# A minibinder for an N-acetyltransferase from Lactobacillales

Target sequence: MKIAMGLLSFISDFKDFDRLNKLCEKYQNEDNRALYLWKDEDTENFIGVIGVEFDDEDVLVRQIAVNPSFRHEGIAHKMLDAVQEINRKKSLMGTLELTSILTHWKEAPK

Starting binder: PPPPPRRRSLMVRFDPNTNRVTLILTIDDEDTGEERVRVLEMDASELREILDRARDDEELLDLVEELMEQ

The predicted pose of the binder on its target:
């Protein structure tokens, strides 16, 4: 959880520790939520996090964060690819905040 | 511009098998407590063009709402 909290804190709303703790409590207490960490194979560091909420037909992407030092390397797109691959029959959904990154991901080659 | 008198939220669903997206706009009128839901399907490329035009989230919501009212 501490690694995920560090990555989630790159999101401006979650620089506030109380908001960050409440978010983490949701993932800990709600069975239909999951946090996935992305590990950079070269450095062995966790550099990305993606938080999702499941239902029968959809996967709602709630949070995406990538270590700023690794931005522009397509890490967010790789995480979205992995989520879709794990959930092949489900539609990914996004909120207003994530619409742009998901739309660009959808239209990306491959 | 002043904030709208109502709350708006947007959810977008991305079809796993096609390039279609579904925009789901929810509008809560705080004066009446009325909730309206509008749905529009389009190609992801059309949504990208709208995103490119919008300067911020409020303009994006304005553009989407205008499209749904046609």

All structures and outcomes described here are predicted by computation, and none has been measured.

## The first strand and its loop

The first candidate is F14Y+D15P. Binder Phe14 pairs its backbone with target Leu92 and rests against Leu102, Thr103 and Lys106, while binder Asp15 hydrogen-bonds through its backbone to Lys106. The calculation favors the pair, which becomes the current lead. Tyr14 keeps these contacts, leans on target Leu92, and adds hydrogen bonds to Thr103 and the backbone of Thr99. Pro15 preserves the bond to Lys106. The hydroxyl probably anchors the ring and proline may stiffen the loop, but their contributions cannot be separated.

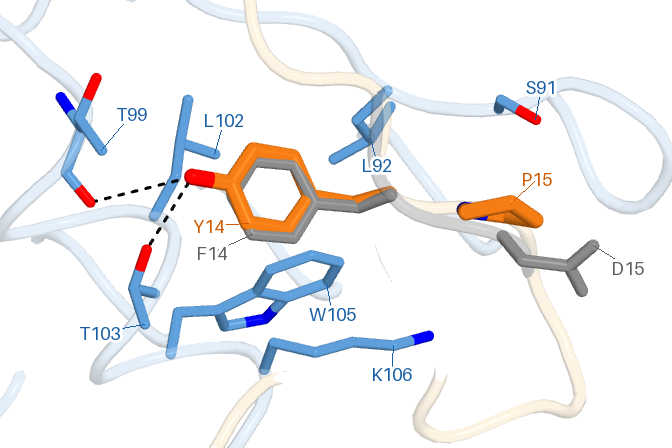
F14Y+D15P near target Leu92, Thr99, Thr103 and Lys106, with old side chains gray, new ones orange and target residues blue. Dashes in these pictures mark polar contacts in a single prediction; a bond that most other predictions lack is treated as absent in the text.

In L10V+M11D+V21Y, binder Leu10 starts out backbone-paired with target Leu96, Met11 lies against target Leu60 and Met93, and Val21 grazes target Lys106. This candidate is strongly disfavored, and the calculation cannot place it reliably on the target. An aspartate facing hydrophobic side chains is a plausible cause, since it would shed water without finding a charged partner.

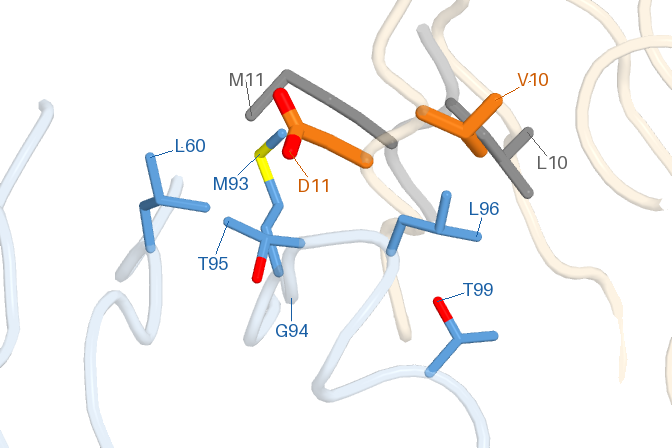
M11D and L10V beside target Leu60, Met93 and Leu96.

## Around target Leu96 and the adjoining helix

D57E+L60I alters two residues of the binder's second helix, Asp57 and Leu60, both touching target Leu96. The calculation has no preference, so the lead stands. Glu57 and Ile60 keep that contact, as might be expected when charge and hydrophobic character are conserved.

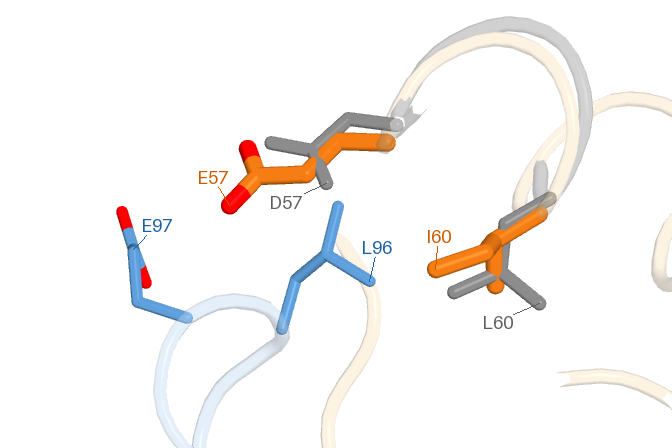
D57E+L60I with target Leu96 and Glu97.

L10F+L47I replaces binder Leu10, which lies against target Leu96, and Leu47, which meets target Thr103 from the first helix. The combination is disfavored. Both new residues keep their partners, and binder Met11 reaches target Thr95, but binder Leu61 loses Leu96. The larger ring may crowd the leucine cluster, although the branching of Ile47 could also matter.

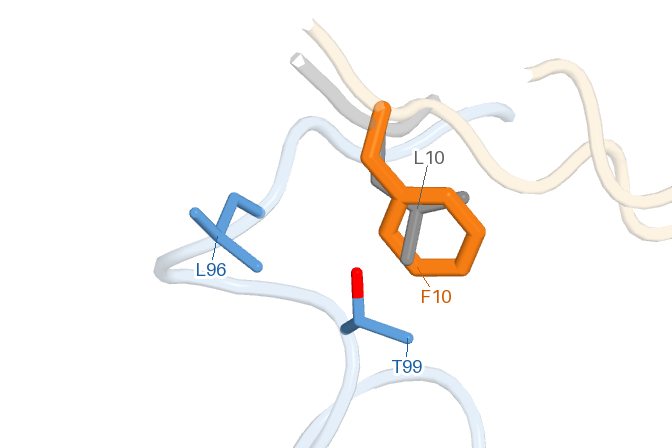
L10F next to target Leu96 and Thr99.

Y14D+A44R+D57R changes three separate sites: binder Tyr14 in its niche by target Leu102 and Thr103, Ala44 against target Glu107, and Asp57 against target Leu96. The calculation disfavors it heavily and yields no dependable binding arrangement. Exchanging a well-enclosed ring for a small acid is the most likely culprit, though either arginine may contribute.

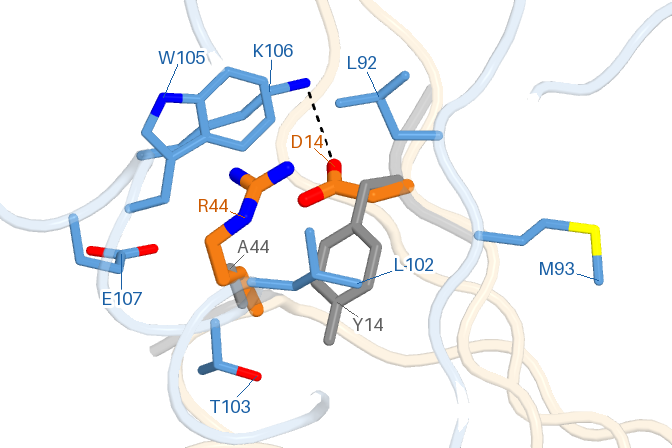
Y14D and A44R among target Leu92, Leu102, Thr103, Lys106 and Glu107.

With L47S+D57M, the residues replaced are binder Leu47, touching target Thr103, and Asp57, touching target Leu96. This pair is also strongly disfavored. Met57 extends its reach to target Glu97, but Ser47 hardly meets Thr103. The loss of hydrophobic bulk at position 47 probably loosens the fit between the helices, or the binder's own core.

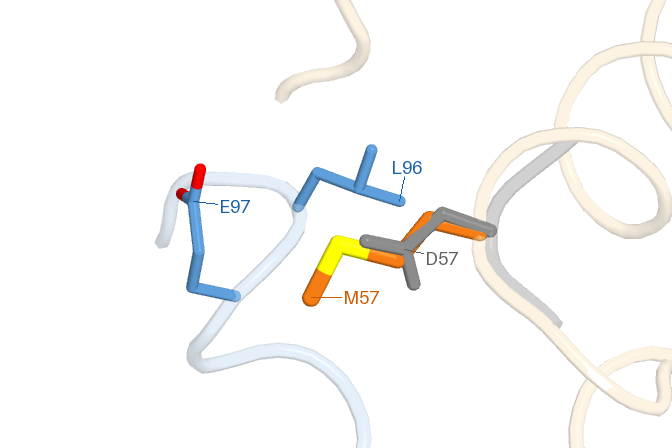
D57M alongside target Leu96 and Glu97.

L10F+A44K revisits binder Leu10, beside target Leu96, and lengthens Ala44, beside target Glu107. It is disfavored by a wide margin. Phe10 holds the original contacts. Lys44 touches target Thr103 and Glu107 and hydrogen-bonds to the Trp105 backbone, but forms no salt bridge, and binder Ser45 loses its bond to Glu107. The setback exceeds that of the earlier L10F candidate, suggesting that a long, charged residue fits poorly at position 44.

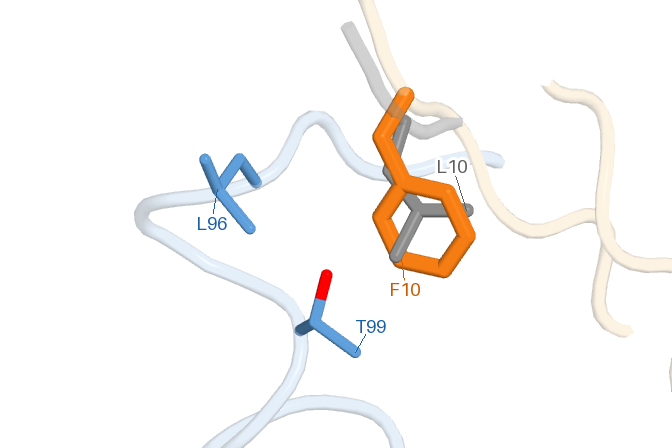
L10F in the vicinity of target Leu96 and Thr99.

Y14F+L51W removes the hydroxyl of binder Tyr14, which is bonded to target Thr99 and Thr103, and enlarges Leu51, which touches the same threonines. The calculation strongly disfavors the result. Phe14 stays in place without those hydrogen bonds, while Trp51 leaves Thr103 and contacts target Leu96, Thr99 and Ser100. Both the missing hydroxyl and an oversized indole may be responsible.

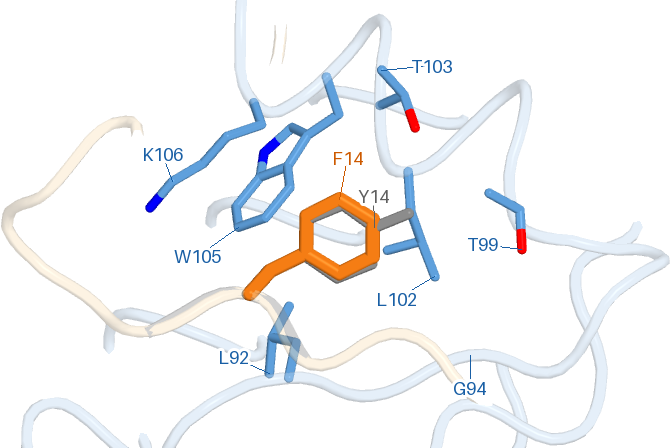
Y14F with target Leu92, Thr99, Leu102, Thr103 and Lys106.

## The strand face and its flanks

M11L+A44V+D57N involves binder Met11, against target Leu60 and Met93, Ala44, against target Glu107, and Asp57, against target Leu96. Favored by the calculation, it takes over as the current lead. Leu11 contacts target Met93 and Thr95, Val44 spreads across target Thr103, Lys106 and Glu107, and Asn57 stays on Leu96. Binder Leu51 regains the contact with target Ser100 that it had in the starting design, while Ser45 gives up its bond to Glu107. Valine may fill space that alanine left empty, though no mutation is tested alone.

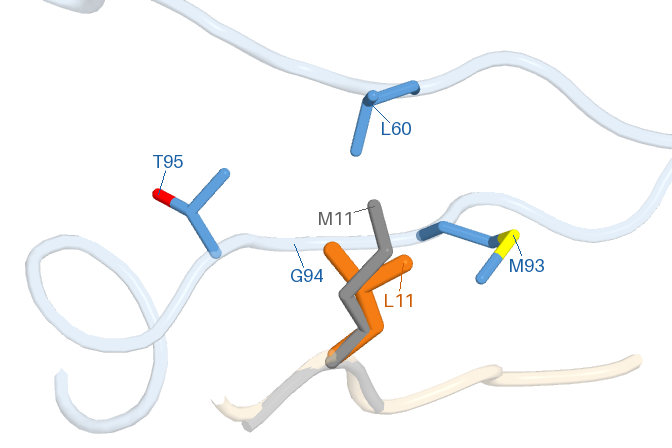
M11L over target Leu60, Met93 and Thr95.

R13M+T18G concerns binder Arg13, which forms a salt bridge with target Asp58 and lies along Ser91 and Met93, and Thr18, whose backbone bonds to target Lys106. The calculation disfavors this candidate. Gly18 retains the backbone bond, but Met13 keeps only Met93. Losing the ion pair is the simplest explanation, with a more flexible loop as a possible added cost.

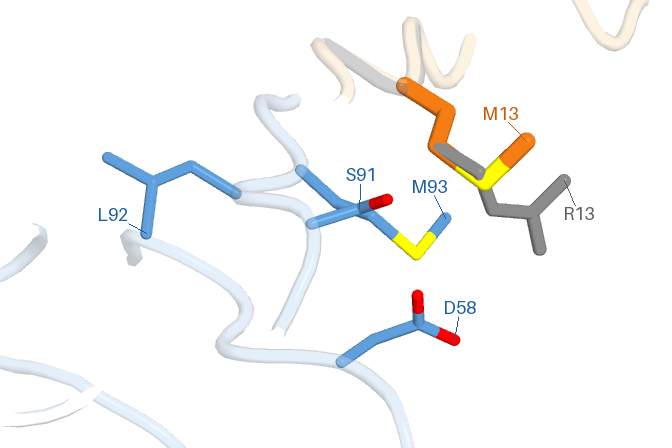
R13M near target Asp58, Ser91 and Met93.

In L11E+P15G+L61I, binder Leu11 initially covers target Met93 and Thr95, Pro15 bonds to target Lys106, and Leu61 touches target Leu96. The candidate is strongly disfavored, with no trustworthy placement on the target. An acid at position 11 has again accompanied the loss of a defined complex, which suggests that this patch rejects negative charge, although other mutations were present both times.

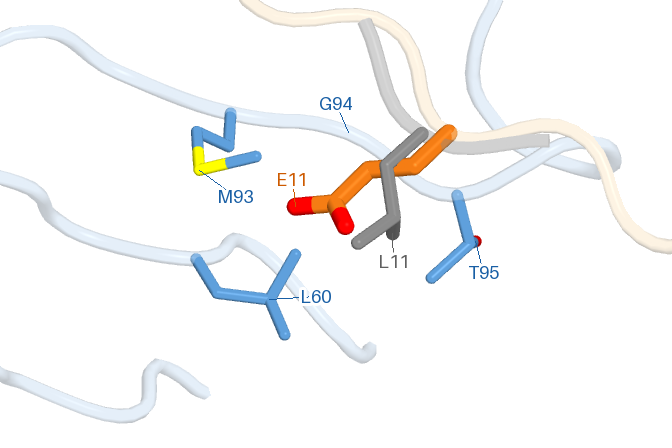
L11E, overlaid on the current lead's pose, with target Leu60, Met93 and Thr95.

L11Y+N57D puts a ring in place of binder Leu11, on target Met93 and Thr95, and restores the acid at position 57, by target Leu96. It is neither favored nor disfavored, and the lead is unchanged. Tyr11 adds target Leu60 and Asp57 keeps Leu96, while binder Leu47 and Leu51 lose target Thr99 and Ser100, respectively. The strand face appears to accept large uncharged residues of quite different shapes.

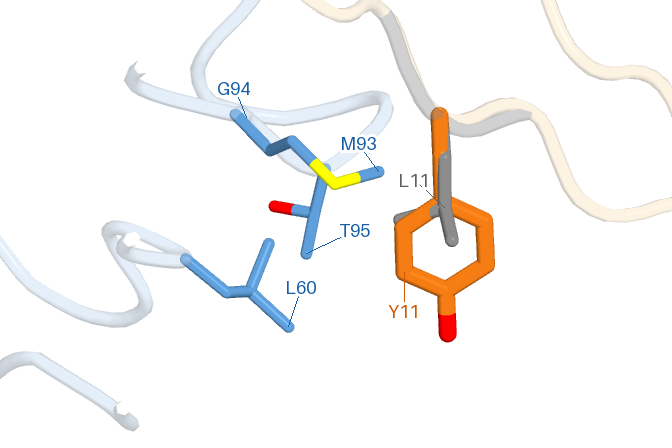
L11Y above target Leu60, Met93 and Thr95.

## The binder's helices and outer positions

T18V+R48E+L60A acts on binder Thr18, bonded to target Lys106, Arg48, which touches target Thr103 and His104 and pairs with Glu107, and Leu60, against target Leu96. The calculation strongly disfavors it. Val18 keeps the backbone bond. Glu48 hydrogen-bonds to His104 but brings a like charge close to Glu107, and Ala60 has no lasting contact with the target. Repulsion and a gap beside Leu96 are both likely costs.

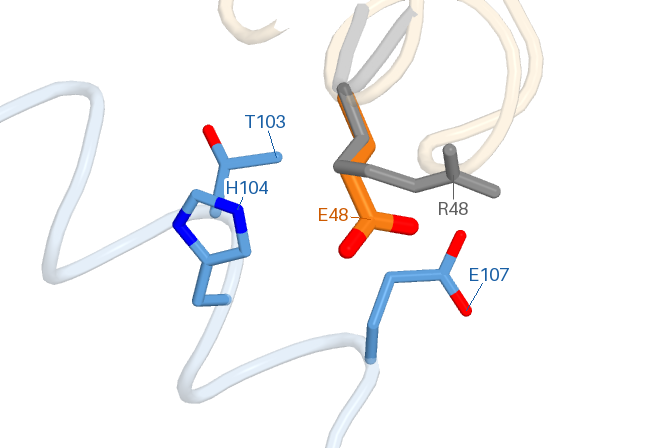
R48E facing target Thr103, His104 and Glu107.

Y14M+L47M+L61D replaces binder Tyr14, bonded to target Thr99 and Thr103, Leu47, which touches both, and Leu61, on target Leu96. This set is heavily disfavored. Met14 keeps the strand pairing and reaches target Trp105 but lacks the hydroxyl's bonds. Met47 only skims Thr103, and both Asp61 and binder Asn57 fall away from Leu96. Several parts of the interface seem to weaken together.

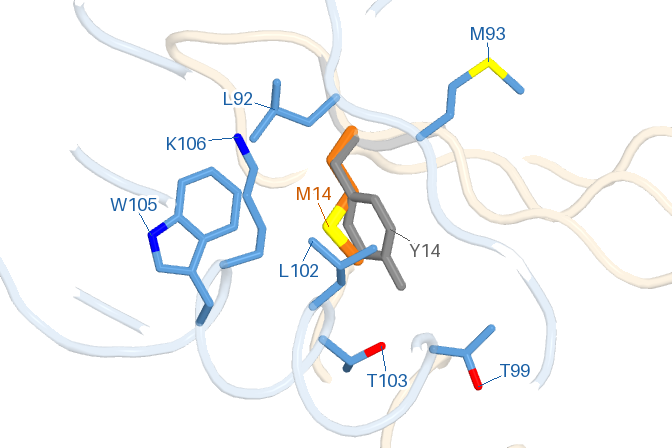
Y14M amid target Leu92, Thr99, Leu102, Thr103, Trp105 and Lys106.

T22I+D43P changes binder Thr22 and Asp43, on the second and third strands, neither of which consistently touches the target. The calculation is indifferent, and the mutations are not kept. Ile22 and Pro43 also stay clear of the target, which probably explains their lack of effect.

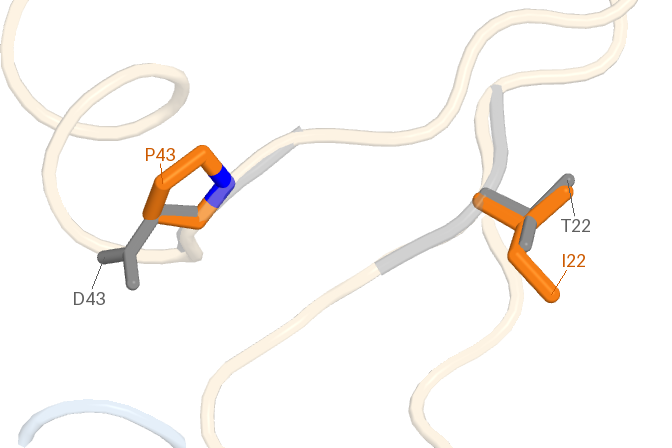
T22I+D43P, with no target residue near enough to be drawn.

In N17G+D31E+R48S, binder Asn17 brushes target Lys106, Asp31 has no regular partner on the target, and Arg48 supplies the salt bridge to target Glu107. The candidate comes out level with the lead, which is retained. The loop positions remain peripheral, and Ser48 hydrogen-bonds to Glu107. The salt bridge therefore looks dispensable when a neutral hydrogen bond takes its place.

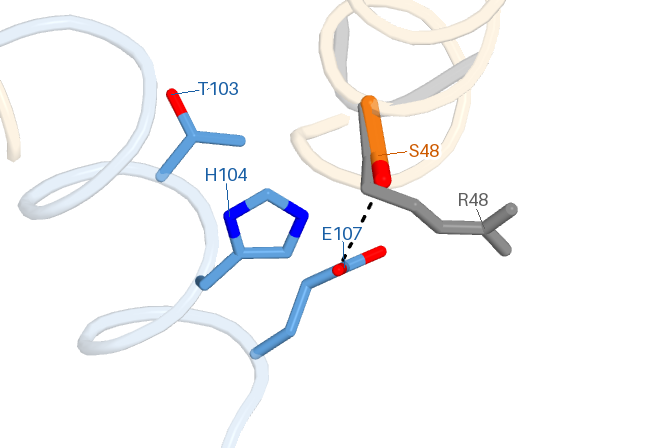
R48S by target Thr103, His104 and Glu107.

P15V+L51V substitutes binder Pro15, backbone-bonded to target Lys106, and Leu51, which spans target Thr99, Ser100 and Thr103. The calculation favors neither candidate nor lead, so the lead stays. Val15 keeps the bond, while Val51 touches only Ser100 and binder Tyr14 loses its side-chain contact with target Leu92. New contacts may compensate, as binder Asp52 bonds to target His104 and binder Leu60 reaches Thr99.

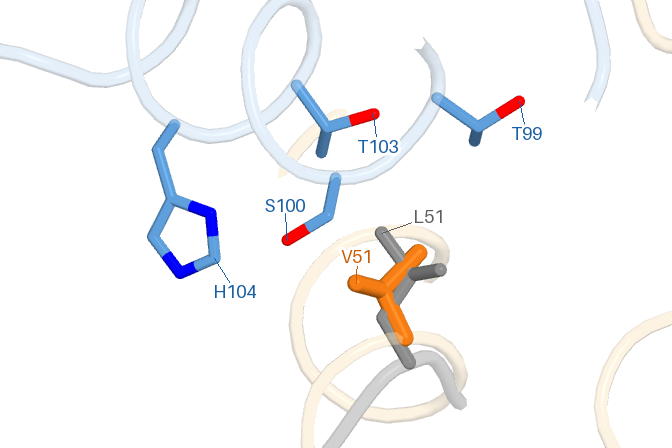
L51V opposite target Thr99, Ser100, Thr103 and His104.

P15S+N57V changes binder Pro15, bonded to target Lys106, and Asn57, against target Leu96. The pair is disfavored by the calculation. Both contacts survive, but binder Tyr14, Leu47 and Leu51 lose side-chain contacts with target Leu92, Thr99 and Ser100, respectively. Similar losses were tolerated in other candidates, so the contacts do not explain this result well.

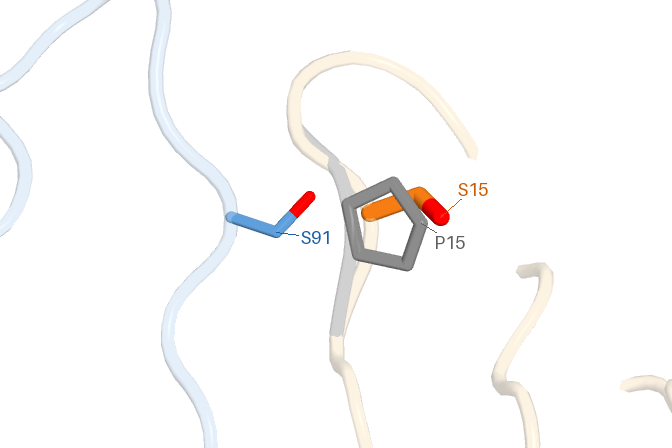
P15S near target Ser91.

## The whole interface

The best design overall carries F14Y+D15P and M11L+A44V+D57N. The calculation favors it over the starting binder and predicts its interface with confidence.

Final binder: PPPPPRRRSLLVRYPPNTNRVTLILTIDDEDTGEERVRVLEMDVSELREILDRARDNEELLDLVEELMEQ

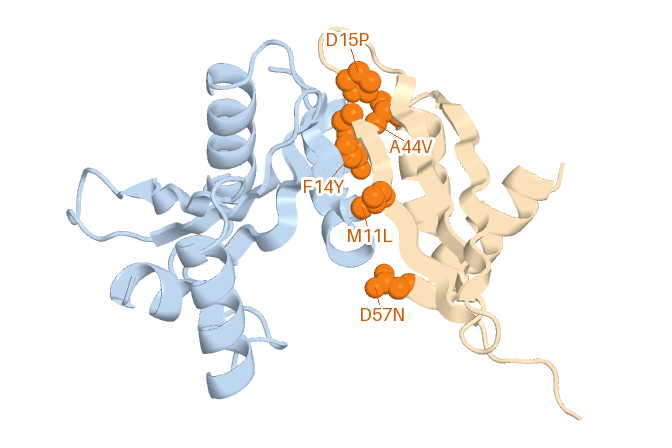
The final complex, with the target pale blue, the binder pale orange and side chains that differ from the start as orange spheres.

The predictions favor a binder strand whose backbone at positions 10, 12 and 14 pairs with target Leu96, Gly94 and Leu92, followed by a loop whose backbone bonds to Lys106. Along that strand, they favor a large uncharged residue at 11 over target Met93, arginine at 13 for target Asp58, and tyrosine at 14, combining ring contacts with hydrogen bonds to target Thr99 and Thr103. Proline or valine serves at 15.

Against the target helix, the preferred binder has a compact hydrophobic residue such as valine at 44, leucine at 47, leucine or valine at 51, and a hydrogen-bond donor such as arginine or serine at 48. Target Leu96 is best surrounded by aliphatic side chains at binder positions 10, 60 and 61, with asparagine, aspartate or glutamate at 57.

The predictions argue against acids at binder positions 11, 14, 48 and 61, long basic residues at 44, bulky rings at 10 and 51, and very small side chains at 47 and 60. Because every candidate combines mutations, each of these single-position preferences remains an inference.